Substitutions in an antibody Fv directed at a MarR family regulator

The target is a bacterial MarR family EPS-associated transcriptional regulator: MTEKQTKSGSKVNTEVTLQVMAHLQENPKDTQRQIAGKLGVSLGSINYCIKALISKGFLKVENFRKSSNKLGYTYLLTPSGIHEKTNLTVSFLKRKQREYVELEAEISALRAEVAKMEEQERREPE

The starting binder is an antibody Fv: VH: EVQLVESGGGLVQPGGSLRLSCAASGFTLDGGGMHWVRQAPGKGLEWVASIYPDIDFTSYADSVKGRFTISADTSKNTAYLQMNSLRAEDTAVYYCARIGAPDDSEYYVSGFDYWGQGTLVTVSS VL: DIQMTQSPSSLSASVGDRVTITCRASQSIGNYLAWYQQKPGSAPSLLIYSVSNLASGVPSRFSGSRSGTDFTLTISSLQPEDFATYYCQQQGANSRYTFGQGTKVEIK

Predicted starting complex, target first:
Amino acid sequence: MTEKQTKSGSKVNTEVTLQVMAHLQENPKDTQRQIAGKLGVSLGSINYCIKALISKGFLKVENFRKSSNKLGYTYLLTPSGIHEKTNLTVSFLKRKQREYVELEAEISALRAEVAKMEEQERREPE
Amino acid sequence: EVQLVESGGGLVQPGGSLRLSCAASGFTLDGGGMHWVRQAPGKGLEWVASIYPDIDFTSYADSVKGRFTISADTSKNTAYLQMNSLRAEDTAVYYCARIGAPDDSEYYVSGFDYWGQGTLVTVSS
Amino acid sequence: DIQMTQSPSSLSASVGDRVTITCRASQSIGNYLAWYQQKPGSAPSLLIYSVSNLASGVPSRFSGSRSGTDFTLTISSLQPEDFATYYCQQQGANSRYTFGQGTKVEIK
């Protein structure tokens, strides 16, 4: 259990934030309910995330016409939002690379132990 | 037709309060944002505040943050600007404005193309 | 906050002249930039949205362009009705809607 330092809940929030930003870049007209459904995240979490991103200046709200005399909203990444999405993507990649190295080491150790057990078994029955 | 009509301006002493209204007709407020822009006599335009009621979002210029509150009553199709702790530099004509929609588009991009006539606020002792 | 710096603050020109007004953003705002015209005693009117799109009813002598964080409004042949004050505005790039300080175009 030596270990590997467990990341805080911010790791989970970073993933959801990146997922929301990536989703909106491809699907800017999706409603918050549609985003929640597609990402498997509660509507409340999506609402909080979008409001936080707008508040930080990473998203802007635009209007679009739904019908005569009615407008809807779309969410567009701002230039600083694009930059932040890049930063989050790099951070997420670095974390996943670290996790991969750690997993690779675990697998290597298990393979060595299995090989040792198999060699020991061959000698005993001789 | 789309119309925006401001009201509530007047003369007020420093430290006083006023509430401006922006009555909208020709569209429903719950589908769009509303904005307040002011212009001091002989000066340029200054954005003051914005509200997007459907997503419960507001934004303010630094010069008014903490003193002004923008709100909307979608059942009355009206936006409001509550102005507290008024100062001489708040003297201006206050306009409400909003983004319109292109005639043939499902999607519309920014620009304040509907403006009210403005209402004058004078802060003087 | 994002500052929008217009130049010149005023200019004098004759009917038929080509007029160019520049607006610089203090940071990247993408294409989220609009231009407005205001005549004395009137509310502003939208000329251009998203850098280069003419608002409804705006004559083709008006045009807009962008180079990085520098934006330009051009009037190719000034007409008598174009003597007014012009403003640029960044449109929500930081959840705010900041105006430039304005450019007054006067008759020579």

Numbering is sequential along each chain; binder residues are marked VH or VL, and unmarked residues belong to the target. All structures are modelled, and every verdict on binding is a prediction drawn from them, not a measurement.

The site spans a helix bearing K51 and I54 and strands bearing K60 to R65 and Y73. Initially, CDR-H2 lies against I54, V61 and Y73, the CDR-H3 backbone hydrogen-bonds to E62 and R65, and VL contacts I54, K60 and the stretch from L76 to P79. Each candidate is built on, and compared with, the best design so far, the incumbent.

1. VH P102S + VH Y108G replaces a proline whose backbone bonds to R65 and a tyrosine that grazes E62 through R65. Predicted affinity rises, and both substitutions are kept. The serine forms two hydrogen bonds with the N63 backbone, and the VH D54 backbone gains one to Y73. Unlike proline, serine offers an amide hydrogen and a hydroxyl, which may suit an exposed strand, although removing the tyrosine could also contribute.

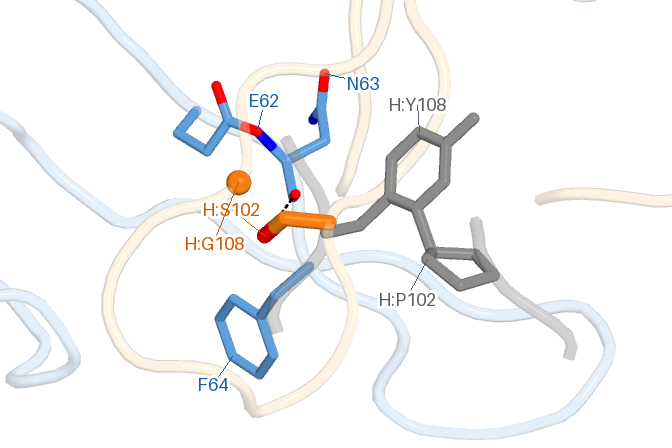
VH P102S + VH Y108G near E62, N63 and F64, with the old binder laid onto the new pose, old side chains gray, new ones orange and target residues blue. These views use one predicted model apiece and draw its polar contacts as dashes; some don't hold up in repeat predictions, and the text doesn't count them.

2. VH F27V + VL N94L alters residues that lightly touch N69 and L71, and G57, respectively. The pair is predicted to be strongly deleterious and is discarded. No reliable pose emerges, so contacts cannot explain the loss; the phenylalanine may support the CDR-H1 fold.

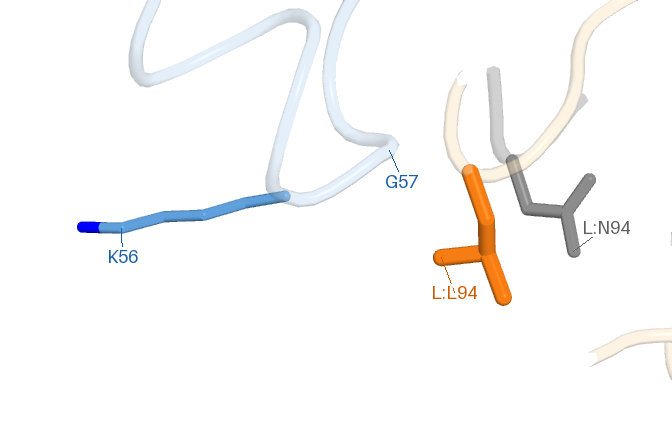
VL N94L beside K56 and G57.

3. VH S110H + VL Y32N changes a serine skimming E62 and a tyrosine that rests on K60, T78 and P79 and bonds to the L77 backbone. The result is predicted to be neutral, and the incumbent stays. The histidine backbone bonds to E62 and the asparagine to K60, perhaps offsetting the lost aromatic packing.

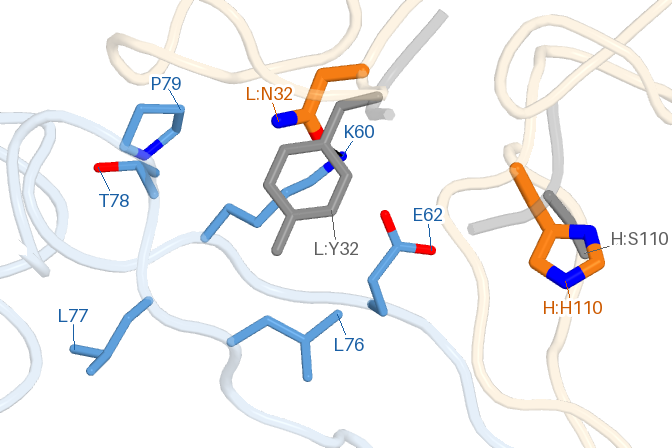
VH S110H + VL Y32N with K60, E62 and L76 to P79.

4. In VH A101T + VH S110L, the outgoing alanine lies against N63, F64 and R65, while the serine just reaches E62. Predicted affinity falls sharply, and neither substitution is retained. The complex cannot be modelled with confidence; a branched side chain at either position might crowd the strand.

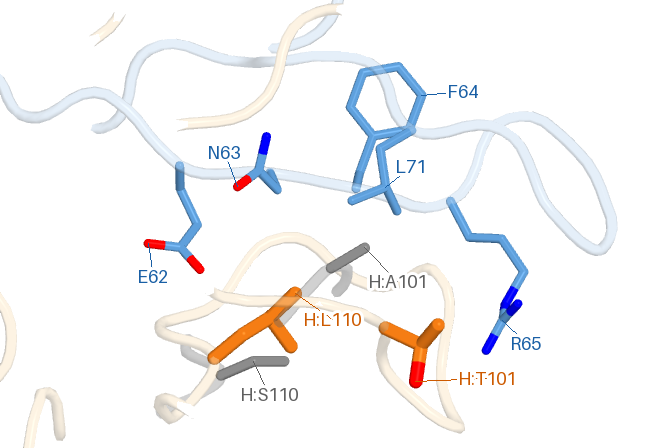
VH A101T + VH S110L with E62 to R65 and L71.

5. VH I55N + VH S102N replaces an isoleucine contacting Y73 and Y75 and the serine bonded to N63. This candidate is predicted to be severely damaging and is dropped. Its pose is uncertain, but asparagine could be too polar for the aromatic patch or too large for the serine's place.

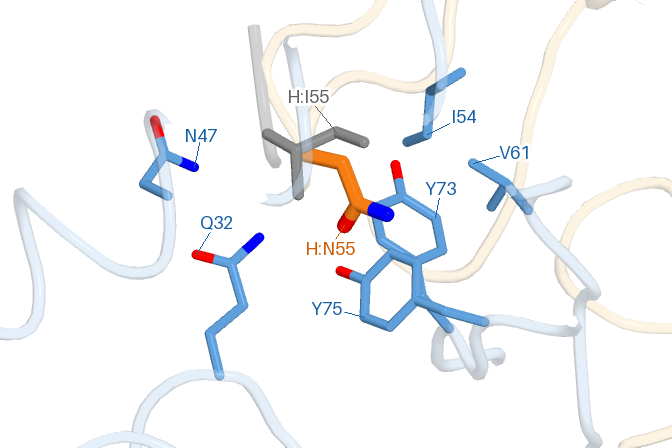
VH I55N, laid onto the earlier design's pose, amid Q32, N47, V61, Y73 and Y75.

6. VH V109Y + VL A93T exchanges a valine packed against K60 and E62 and an alanine brushing G57, T78 and S80. The pair is predicted to be beneficial and is carried forward. The backbones of VH Y109 and VH G108 now bond to E62, while the threonine remains peripheral and VL Y32 loses its bond to L77. The gain may reflect a resettled CDR-H3 more than contact by the new ring.

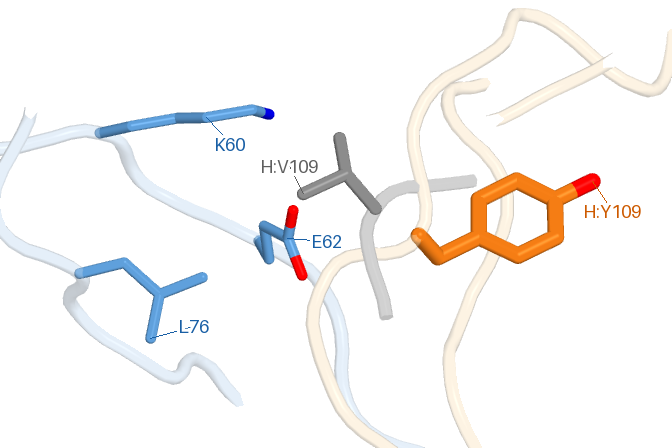
VH V109Y near K60, E62 and L76.

7. VH F27Y + VH Y52G modifies the phenylalanine bordering N69 and L71 and removes the ring lying on V61 and Y73. It is predicted to diminish binding greatly, so the incumbent stands. No dependable pose is available, but glycine plausibly leaves a cavity and loosens CDR-H2; the added hydroxyl is not tested separately.

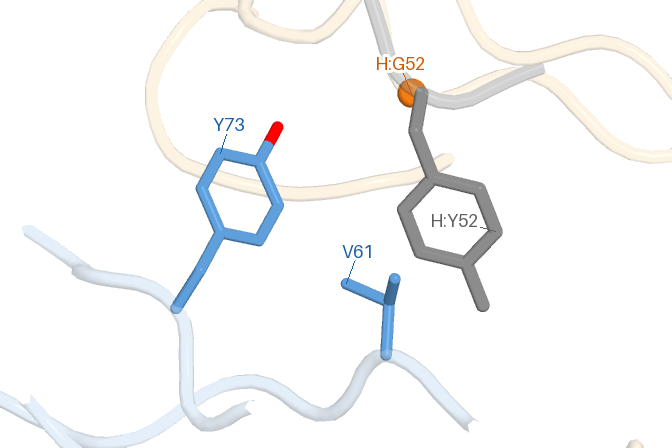
VH Y52G with V61 and Y73.

8. VH D30S + VL G92V replaces an aspartate without stable contacts and a glycine grazing L59 and K60. The candidate is predicted to be advantageous and becomes the incumbent. The serine only brushes L71 and the valine K60, but VH I55 gains packing on Q32 and a backbone bond to N47, and VL N94 settles against I54. The benefit therefore seems indirect.

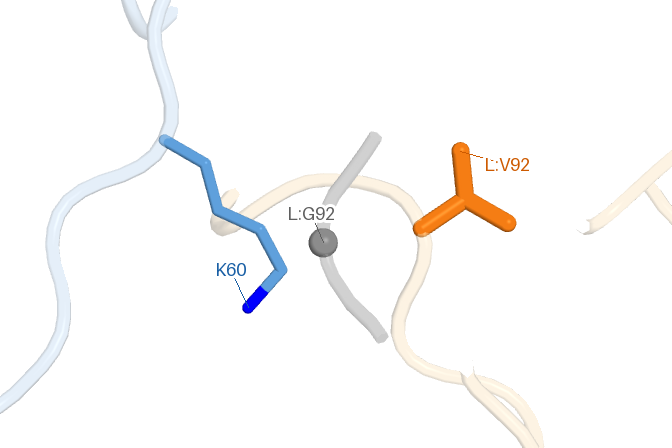
VL G92V beside K60.

9. VH T28S + VH Y52I alters a threonine paired with N69, backbone to backbone, and the tyrosine covering V61 and Y73. Predicted affinity falls, and the pair is rejected. The serine loses N69, the isoleucine scarcely reaches V61, and the backbone bonds from VH G32 and VH D54 to Y73 disappear, though the aspartate's side chain bonds there instead. Hydrophobicity alone may not replace a flat ring.

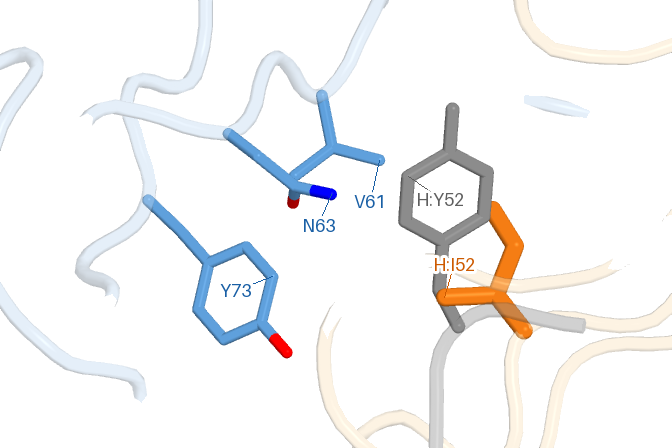
VH Y52I with V61, N63 and Y73.

10. VH Y52S + VH I99V shortens the same tyrosine and an isoleucine in marginal contact with N63. The combination is predicted to be highly deleterious and is set aside. It yields no trustworthy pose, but the loss again fits a need for the ring over V61 and Y73.

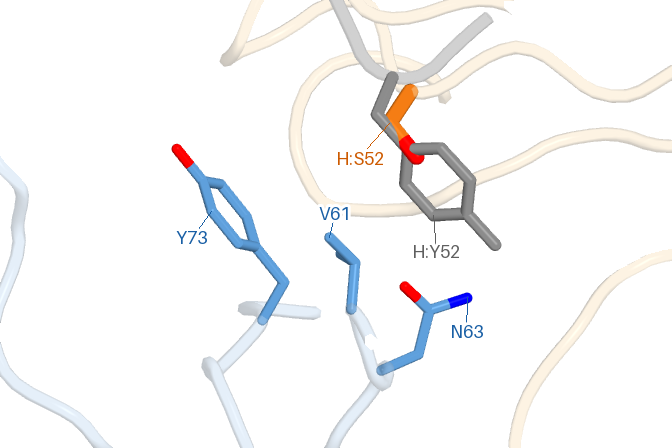
VH Y52S with V61, N63 and Y73.

11. VH D54L + VL V92G replaces an aspartate that packs against Y73 and bonds to it through the backbone, and reverts the valine near K60. It is predicted to diminish binding and is not adopted. Leucine preserves both Y73 contacts, yet the three contacts that VH I55 and VL N94 gained in candidate 8 vanish. This implicates the reversion without isolating it.

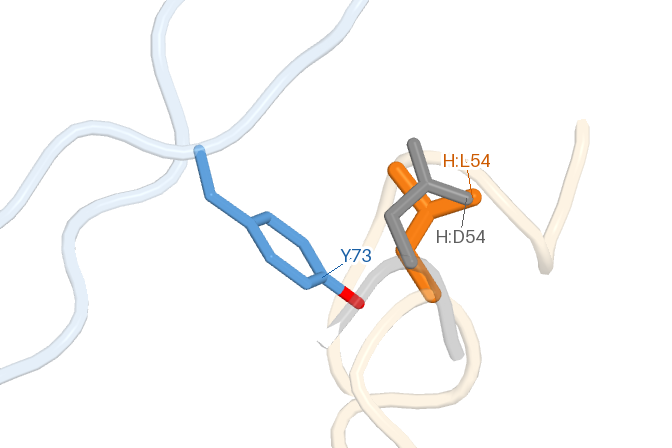
VH D54L beside Y73.

12. VH A101P + VL G30S changes the alanine against N63, F64 and R65 and a glycine with no persistent contact. The pair is predicted to boost binding and enters the incumbent. Proline packs against F64, R65 and L71, the serine makes no stable contact, and the VH D54 backbone gains a bond to Q32. The proline ring may stiffen CDR-H3 while covering nonpolar surface.

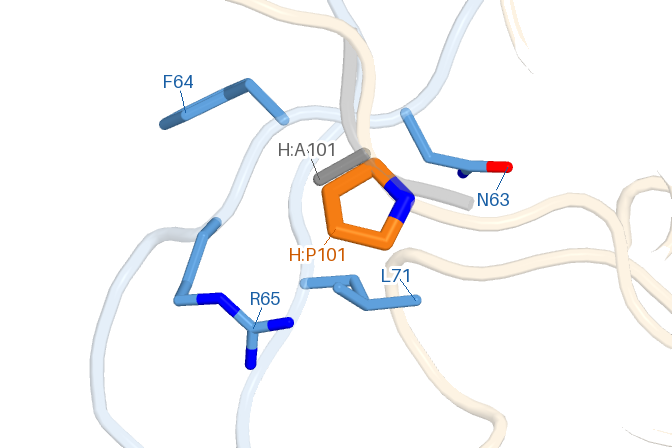
VH A101P with N63, F64, R65 and L71.

13. VH G26W + VL V92D affects residues that only skim N69 and K60, respectively. Predicted affinity drops steeply, and both substitutions are discarded. Tryptophan still hardly reaches N69, aspartate forms no salt bridge with K60, and VL N94 no longer packs on I54. Either substitution could distort its loop.

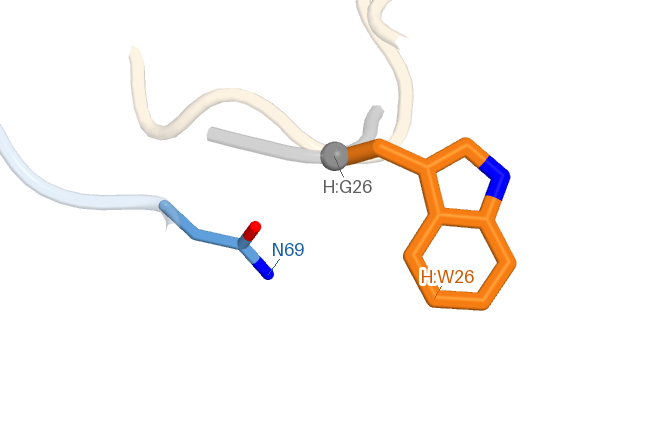
VH G26W beside N69.

14. VH P101A + VH Y109P reverts the proline on F64, R65 and L71 and replaces a tyrosine that by now merely grazes E62. The candidate is predicted to be damaging, leaving the incumbent unchanged. Alanine trades L71 for N63, the new proline stays near E62, and the bonds from VH G31 to G72 and VH D54 to Q32 are lost. A reshaped CDR-H3 may shift the neighbouring loops.

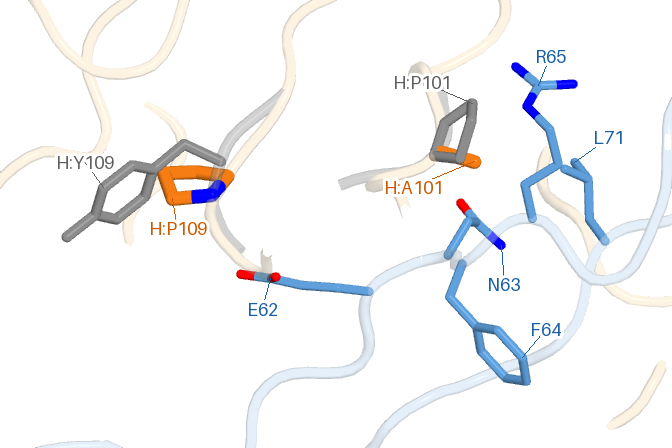
VH P101A + VH Y109P with E62 to R65 and L71.

15. VH G31D + VH P101A combines that reversion with replacement of a glycine whose backbone bonds to N63 and G72. It is predicted to be strongly deleterious and is rejected. Aspartate keeps the N63 bond and meets L71 but loses G72, alanine returns to N63, and VH T28 loses its bond to N69. A side chain here may obstruct the close approach of CDR-H1.

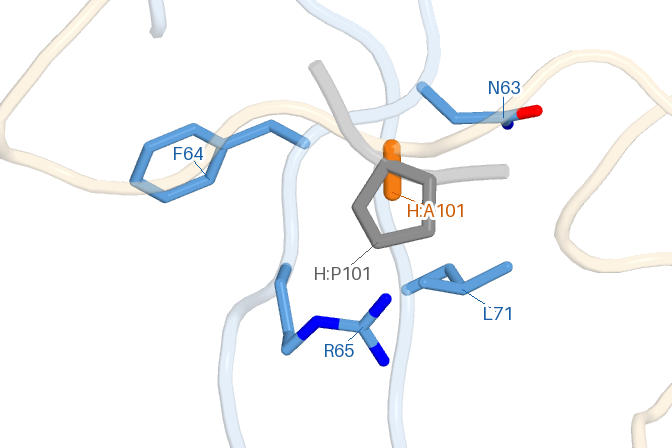
VH P101A with N63, F64, R65 and L71.

16. VH R98S + VH E106V removes an arginine close to the like-charged R65 and a glutamate lacking steady contacts. Predicted affinity falls markedly, and the incumbent remains. Neither new residue engages the target, and bonds to N69, G72 and Q32 are lost. Arginine at the base of CDR-H3 often supports loop structure, which could outweigh any repulsion.

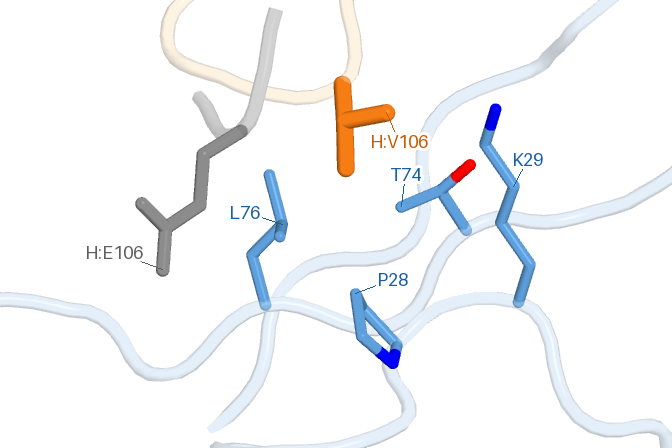
VH E106V near P28, K29, T74 and L76, with the old binder laid onto the new pose.

The best design is candidate 12, which carries VH D30S + A101P + P102S + Y108G + V109Y and VL G30S + G92V + A93T. Its interface is confidently modelled, and its predicted binding is far better than at the start.

Its sequence is: VH: EVQLVESGGGLVQPGGSLRLSCAASGFTLSGGGMHWVRQAPGKGLEWVASIYPDIDFTSYADSVKGRFTISADTSKNTAYLQMNSLRAEDTAVYYCARIGPSDDSEYGYSGFDYWGQGTLVTVSS VL: DIQMTQSPSSLSASVGDRVTITCRASQSISNYLAWYQQKPGSAPSLLIYSVSNLASGVPSRFSGSRSGTDFTLTISSLQPEDFATYYCQQQVTNSRYTFGQGTKVEIK

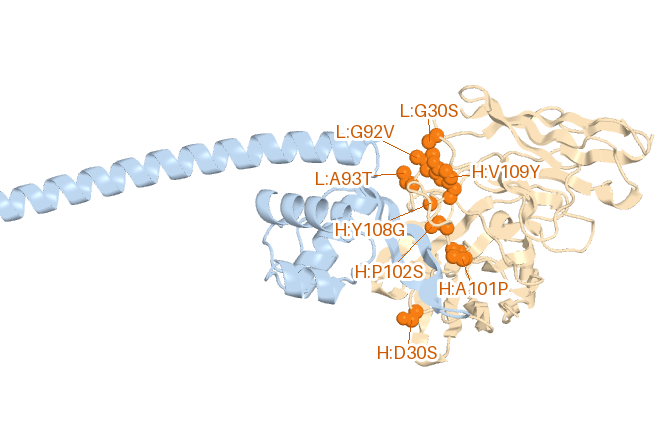
The final complex, with the target pale blue, the binder pale orange and side chains that differ from the start as orange spheres.

The predictions favor a binder whose backbone hydrogen-bonds closely to the target: VH T28 to N69, VH G31 to N63 and G72, VH G32 and VH D54 to Y73, VH S102 to N63, and VL Q91 to K60. Glycine at VH 31, proline at VH 101 and serine at VH 102 appear to suit this approach. They also favor aromatic or aliphatic cover, with VH Y52 on V61 and Y73, VH I55 on Q32 and Y73, and VH F57 on K51 and I54. VL N94 contacts I54, K60 and V61, perhaps aided by valine at VL 92.

Because all substitutions come in pairs, these individual preferences are inferences. With that caveat, the predictions disfavor removing the VH Y52 ring, making VH 55 polar, charging VL 92, or stripping charges from CDR-H3 merely because they look idle or repulsive. An added salt bridge is no guarantee either: VH D56 pairs with K51 in candidates 14 to 16, all predicted to bind more weakly than their incumbent.